# Fitting a helical minibinder to a Bacteroides sugar hydrolase

A site that mixes exposed aromatic rings with charged and polar groups poses a chemical problem: a binder must cover the greasy surfaces while offering partners to polar atoms that lose their water. Here the site belongs to UDP-2,4-diacetamido-2,4,6-trideoxy-beta-L-altropyranose hydrolase from Bacteroides, and the binder has 65 residues.

Target sequence: MTKRKIFFRADAGAQIGYGHFIRTLALADMLRDDFDCTFLTQSPSEYQQKEVEKVCPLVALPSDDSKFEKFIDCLKGEEIIVLDNYFYTSEYQKQIKEKGCKLVCIDDMHDKHYYADVVINHGLTDENLFDVEPYTRLCLGFDYALLRRPFIQVSNTVKLPNSWFISFGGTDFLNLTEKILKAIHDDPRVDSITVVIGDAYKYIENLKNYPKATIEKNLTAEEMADVMRKAQYAILPSSSVCIEALACRCKVAAGFFVSNQQPYHDEWSRNGFIWGLGNIAENIHSGIIDQLSESSLYVRVAFTNIVSKYIEIFKQL

Starting binder: MAMTREQMQELAAEQYMDFLSFMLQSAKRKGGFTDDELDAIRDVTDAFLDVMENDGDPEDFMDMF

The predicted pose of the binder on its target:
Amino acid sequence: MTKRKIFFRADAGAQIGYGHFIRTLALADMLRDDFDCTFLTQSPSEYQQKEVEKVCPLVALPSDDSKFEKFIDCLKGEEIIVLDNYFYTSEYQKQIKEKGCKLVCIDDMHDKHYYADVVINHGLTDENLFDVEPYTRLCLGFDYALLRRPFIQVSNTVKLPNSWFISFGGTDFLNLTEKILKAIHDDPRVDSITVVIGDAYKYIENLKNYPKATIEKNLTAEEMADVMRKAQYAILPSSSVCIEALACRCKVAAGFFVSNQQPYHDEWSRNGFIWGLGNIAENIHSGIIDQLSESSLYVRVAFTNIVSKYIEIFKQL
Amino acid sequence: MAMTREQMQELAAEQYMDFLSFMLQSAKRKGGFTDDELDAIRDVTDAFLDVMENDGDPEDFMDMF
Repeated sequence: MTKRKIFFRADAGAQIGYGHFIRTLALADMLRDDFDCTFLTQSPSEYQQKEVEKVCPLVALPSDDSKFEKFIDCLKGEEIIVLDNYFYTSEYQKQIKEKGCKLVCIDDMHDKHYYADVVINHGLTDENLFDVEPYTRLCLGFDYALLRRPFIQVSNTVKLPNSWFISFGGTDFLNLTEKILKAIHDDPRVDSITVVIGDAYKYIENLKNYPKATIEKNLTAEEMADVMRKAQYAILPSSSVCIEALACRCKVAAGFFVSNQQPYHDEWSRNGFIWGLGNIAENIHSGIIDQLSESSLYVRVAFTNIVSKYIEIFKQL
Repeated sequence: MAMTREQMQELAAEQYMDFLSFMLQSAKRKGGFTDDELDAIRDVTDAFLDVMENDGDPEDFMDMF
């Protein structure tokens, strides 16, 4: 049986963050049994190699601009191509389409014209934000959440009372992690805090001052889901980690610290999925605990049939 | 017509200018920068200059955001 080929292309820097990589690999994992999947990424780290090999074969690309031509040179025209990165211009999309491929783009910024057959943005729902071709199918909002497999699975995990989860990933160059800790740590309604940091976080010695906080890094998808499922509350950036926390039934407060997070913050806050903290680059308000712990308003987000939806969408390409 | 390093540098510059504009708007509202914010601006600027003047990886810079 000859399965249709899918090439997943998501680059990450060696040092900082894997957000595009993680969500694109999550999609590959959903499709791995129905398609002949290959993941292509620039200069993959040992971590990336290990994680991709659990799902599908990995092809390394260089980290310089030759990566773009080398990827095009791999295409025979029969493949479905999934792109997830800042640098895939409308012109690059045309090159891929001109090879005969079907094209799927995962969007963050809705800042370019898409020639893709499918555009995915799992955090926004306003179709008017997207500049696409008449044939483009938009896959928008939490019905299309790019959740790693452990976050889709049903869990009977009991929440620990007054337990909090914090993760600002990457470098956290504003040290929002410690600013949040200063705001909540000493409150008697906080019993425990799990803090996940990235490898580039430079303030780790400061975190030793917070005995309620347990510092974690390099968690597997399974370990991250376990931590979030046990946490009652989460304080997060307005990014994909919020979707994971919502899948784990955390009460989520989220803010933004860069402009590209603000549309997600505003939409999720308006819809009642998160308690909106606003611009956390400016302020971290001490009232977070009052807002989350005393709120009776709770919107349950349903993450049903995501895998089967994606399988059907890709089979129709 | 593959994307070139110059085109990647242009996108990084757009992100960097957006970051600076975001930080400046915040500083105008609150009357200045804290020492921590000045350190963050320095760190982001150093990463940006590494992309523009050295062999820094544009993916590393963009992933900060």

All structures and outcomes here are computed predictions, untested by experiment. Each mutant is made from and compared with the running best, initially the starting binder.

## E59M

Replacing Glu59 in the binder's third helix with methionine weakens predicted binding. Glutamate sits close to the like charge of target Asp11, but forms a salt bridge with Lys67 and a hydrogen bond with Asn85. Methionine lies against the target's Asp11 to Gly13 stretch and Phe87 with neither polar link, which probably costs more than removing the repulsion gains. Glu59 stays.

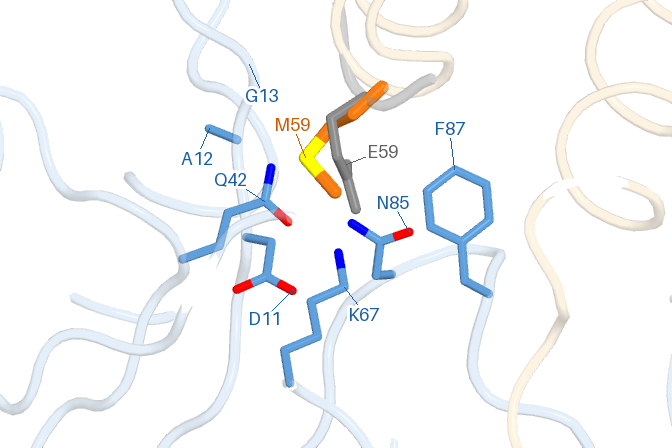
E59M, with the old side chain gray, the new one orange, and target residues including Asp11, Lys67 and Asn85 blue. Each close-up shows one of several predicted models, with close polar atoms joined by dashes; only those that persist from model to model count as bonds in the text.

## E59Q

With glutamine at the same position, predicted binding is stronger. The neutral amide gives up the salt bridge, keeps the hydrogen bond to target Asn85 and adds another to the backbone of Asp11. Read alongside methionine, this suggests that shedding the charge helps provided hydrogen bonding survives. E59Q is carried forward.

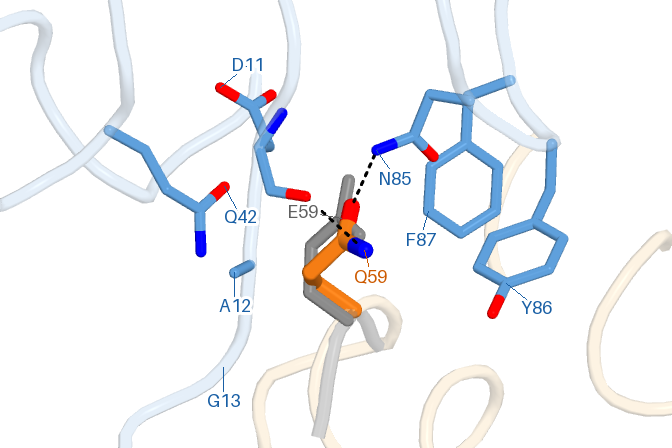
E59Q among target Asp11, Gln42, Asn85 and Phe87.

## P58F

Exchanging the neighboring Pro58 for phenylalanine is computed to be highly unfavorable. Proline rests on target Phe87, and the larger ring also reaches Tyr86, but binder Arg5 and Met8 lose contact with target Asp65. The bulk may displace the first helix, and proline may better suit the start of the third. Pro58 is retained.

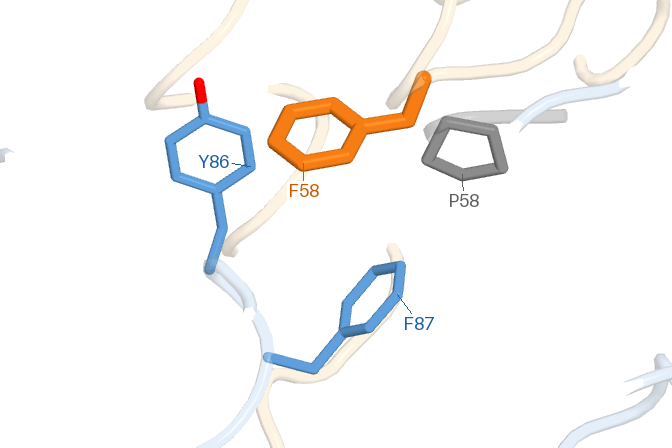
P58F beside target Tyr86 and Phe87.

## F19R

Arginine in place of Phe19, in the first helix, makes predicted binding much weaker. The side chain leaves target Phe173 to touch Val258 and hydrogen-bond with Asn260. That polar link seems a poor trade for aromatic packing, and the change is dropped.

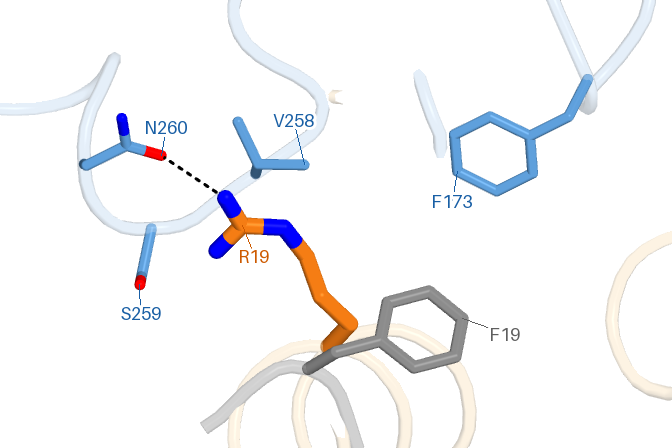
F19R with target Phe173, Val258, Ser259 and Asn260.

## A2M

Changing Ala2 in the binder's N-terminal loop to methionine leaves predicted binding about the same. Alanine only grazes target Gln95, whereas methionine spreads across Phe68, Glu69, Tyr92 and Gln95. Meanwhile binder Ser26 loses its hydrogen bond to target Glu282, perhaps offsetting the extra packing. Ala2 stays.

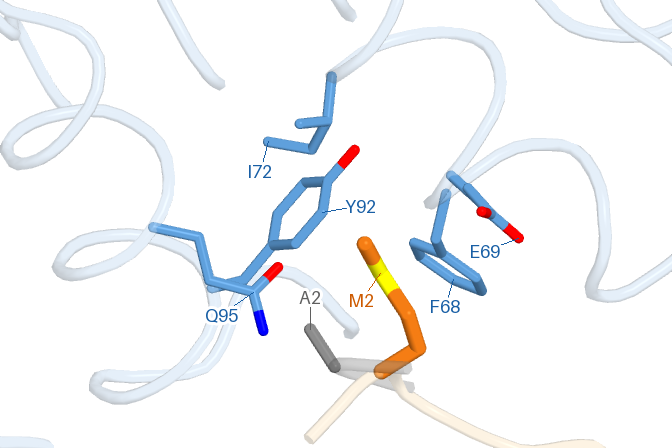
A2M near target Phe68, Glu69, Tyr92 and Gln95.

## M3N, R5N and S26H

This mutant puts asparagine at loop residue Met3 and, in the first helix, asparagine at Arg5 and histidine at Ser26; predicted binding is weaker. Asn3 abandons methionine's contacts with target Phe68, Phe87 and Thr89. Position 5 still touches target Asp65, but its backbone no longer hydrogen-bonds there, while His26 preserves the bond to target Glu282. Uncovering the aromatic patch is a plausible cause, though the changes cannot be separated. None is kept.

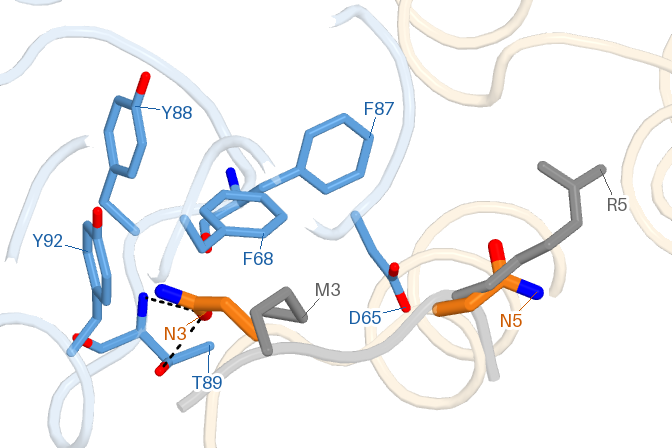
M3N and R5N facing target Asp65, Phe68, Phe87 and Thr89.

## S26N

Asparagine in place of Ser26 is computed to be favorable. Its hydrogen bond goes to target Asn279 instead of Glu282, which it still touches, and binder Phe22 gains contact with target Ala281. The longer amide may reach a better-placed partner than serine's hydroxyl can. S26N joins the running best.

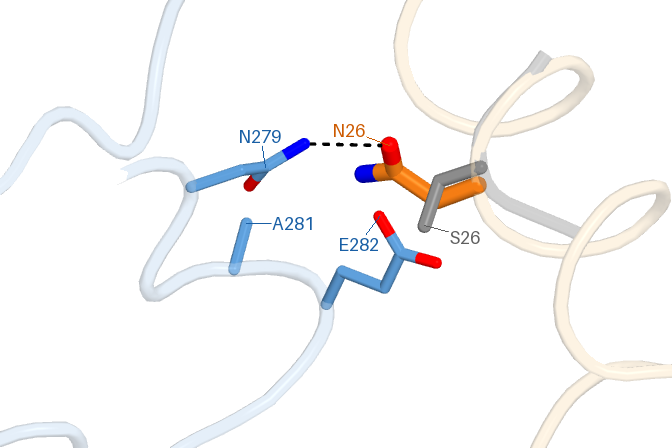
S26N alongside target Asn279, Ala281 and Glu282.

## D36E

Lengthening Asp36 in the second helix to glutamate makes little difference to predicted binding. A glancing contact with target Lys179 becomes a salt bridge. Such pairs often yield little at a surface, where water already solvates both charges well. Asp36 remains.

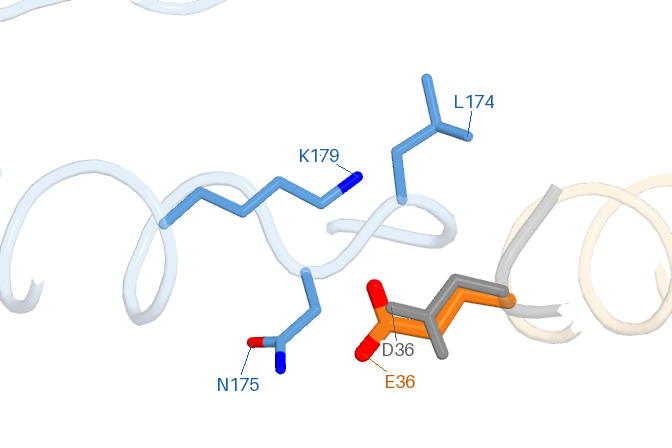
D36E near target Leu174, Asn175 and Lys179.

## F22L, M23F and F65L

Leucine replaces both Phe22 in the first helix and the terminal Phe65, phenylalanine replaces Met23, and predicted binding is far weaker. Beforehand, Phe22 nestles against target Phe256 to Ser259 and Ala281, while the other two residues only skim the target. The mutant cannot be placed reliably, so its contacts are unknown. Losing the Phe22 ring is a reasonable suspect, but no mutant tests that alone. All three changes are discarded.

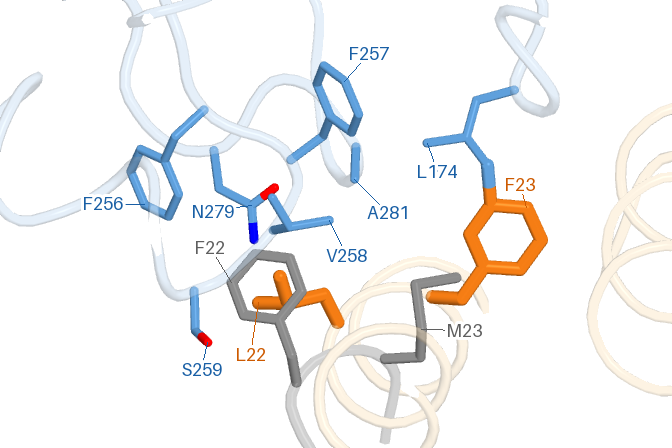
F22L and M23F with target Leu174, Phe256 to Ser259, and Ala281.

## L11F

Swapping Leu11 in the first helix for phenylalanine is computed to be roughly neutral. Both side chains lean on target Phe87, and the ring extends to Thr89. Leucine apparently covers this spot adequately, and it stays.

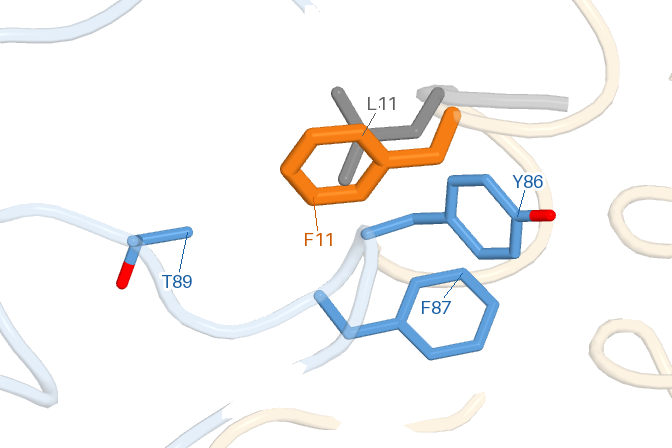
L11F beside target Tyr86, Phe87 and Thr89.

## Q15K, E37L and D43I

With lysine replacing Gln15 in the binder's first helix, and leucine and isoleucine replacing Glu37 and Asp43 in the second, predicted binding is stronger. Lys15 hydrogen-bonds to target Asn260, where glutamine had no lasting partner. Position 37 remains at the fringe. Ile43 trades a salt bridge with target Lys202 for packing against that lysine and Phe173. Both the new hydrogen bond and the nonpolar cover could help, but credit belongs to the set, which is carried forward whole.

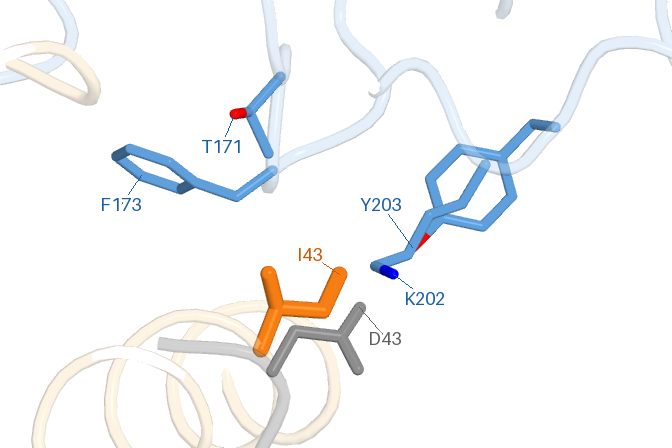
D43I among target Thr171, Phe173, Lys202 and Tyr203.

## F65V

Shrinking the binder's terminal Phe65 to valine is computed to be unfavorable. In the running best, its ring lies against target Phe173 and Val258 and its backbone hydrogen-bonds to Asn260. Valine makes only faint contact, and binder Lys15 also loses its bond to target Asn260. The large ring probably steadies this corner, and it is retained.

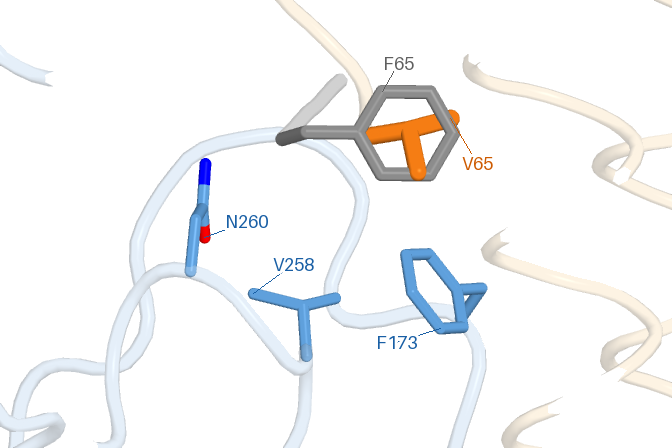
F65V with target Phe173, Val258 and Asn260.

## M3Q, F19V and K30R

Changing binder Met3 to glutamine, Phe19 to valine and Lys30 to arginine weakens predicted binding. Gln3 still touches target Phe68 and Thr89, but exchanges packing against Phe87 for a hydrogen bond to its backbone. In the first helix, Val19 meets target Val258 instead of Phe173, and Arg30 largely withdraws from target Glu282. The losses at positions 3 and 19 echo earlier mutants, although neither is isolated here. The running best is unchanged.

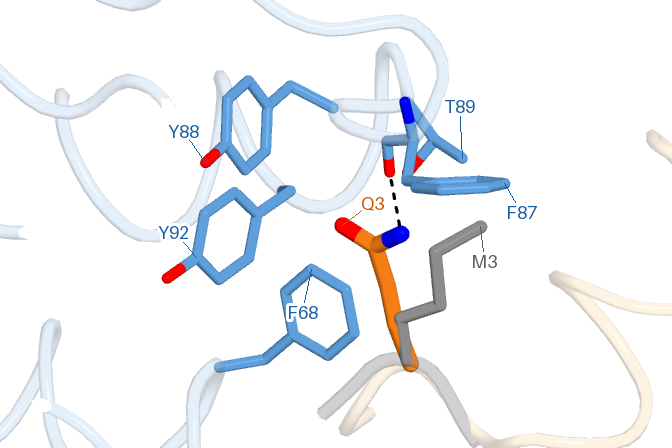
M3Q facing target Phe68, Phe87 and Thr89.

## L11F in a new background

Phenylalanine replaces binder Leu11 again, now alongside Lys15, Leu37 and Ile43, and predicted binding hardly moves. The ring keeps the contact with target Phe87 and adds Tyr86 and Thr89, a reminder that touching more surface need not help. Leu11 stays.

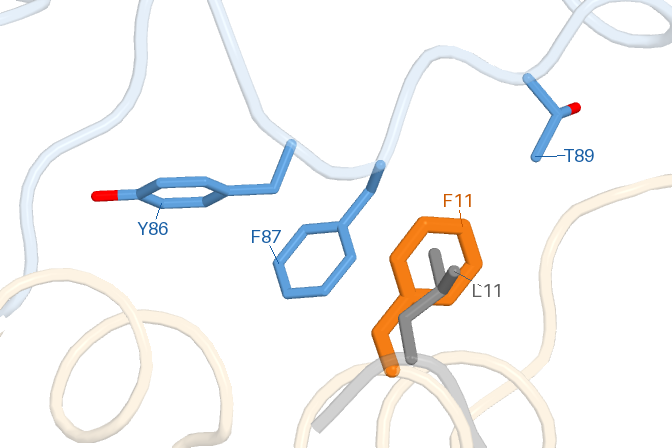
L11F with target Tyr86, Phe87 and Thr89.

## Q59N

Shortening binder Gln59 to asparagine leaves predicted binding essentially level. Asn59 loses the hydrogen bond to the backbone of target Asp11, along with contacts to Gly13 and Gln42, but still bonds to Asn85. The backbone bond therefore looks dispensable: a neutral side chain that reaches target Asn85 best accounts for all the variants here. Gln59 is kept.

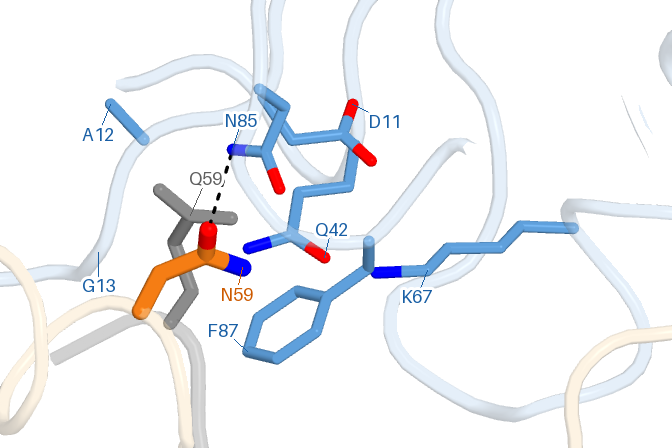
Q59N among target Asp11, Ala12, Asn85 and Phe87.

## What the target asks of a binder

The best design overall carries Q15K, S26N, E37L, D43I and E59Q, and its predicted binding is much stronger than that of the starting binder.

Final binder: MAMTREQMQELAAEKYMDFLSFMLQNAKRKGGFTDDLLDAIRIVTDAFLDVMENDGDPQDFMDMF

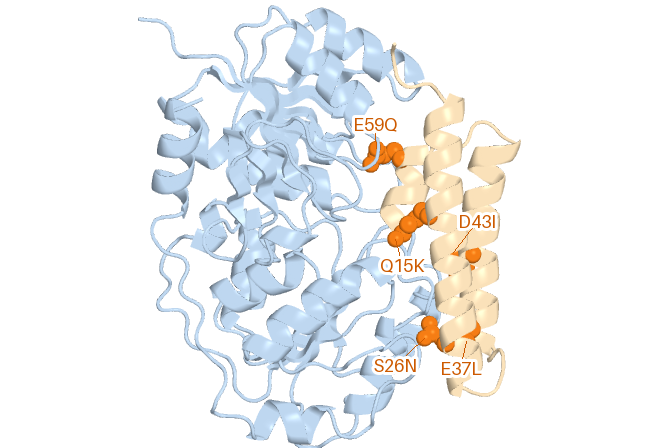
The final complex, with the target pale blue, the binder pale orange and side chains that differ from the start as orange spheres.

The predictions favor nonpolar cover for the target's aromatic patches. Binder Met3, Met8, Leu11, Pro58 and Met62 gather around target Phe87, while binder Phe19, Ala40, Ile43, Val44 and Phe65 surround target Phe173. Binder Phe22 covers the target's Phe256 to Ser259 stretch. Single changes support proline at 58 and phenylalanine at 19 and 65; the case for Met3, Phe22 and Ile43 rests on combined changes.

At polar sites, the predictions favor well-placed amides: glutamine or asparagine at 59 for target Asn85, and asparagine at 26 for target Asn279. Lysine at 15, reaching target Asn260, belongs to a favorable set.

The changes computed to be worth avoiding are a bulky ring at 58, an acidic or purely nonpolar side chain at 59, arginine at 19 and a small residue at 65. Extra bulk at 2 or 11 and a longer acid at 36 add contacts without a clear gain in predicted binding.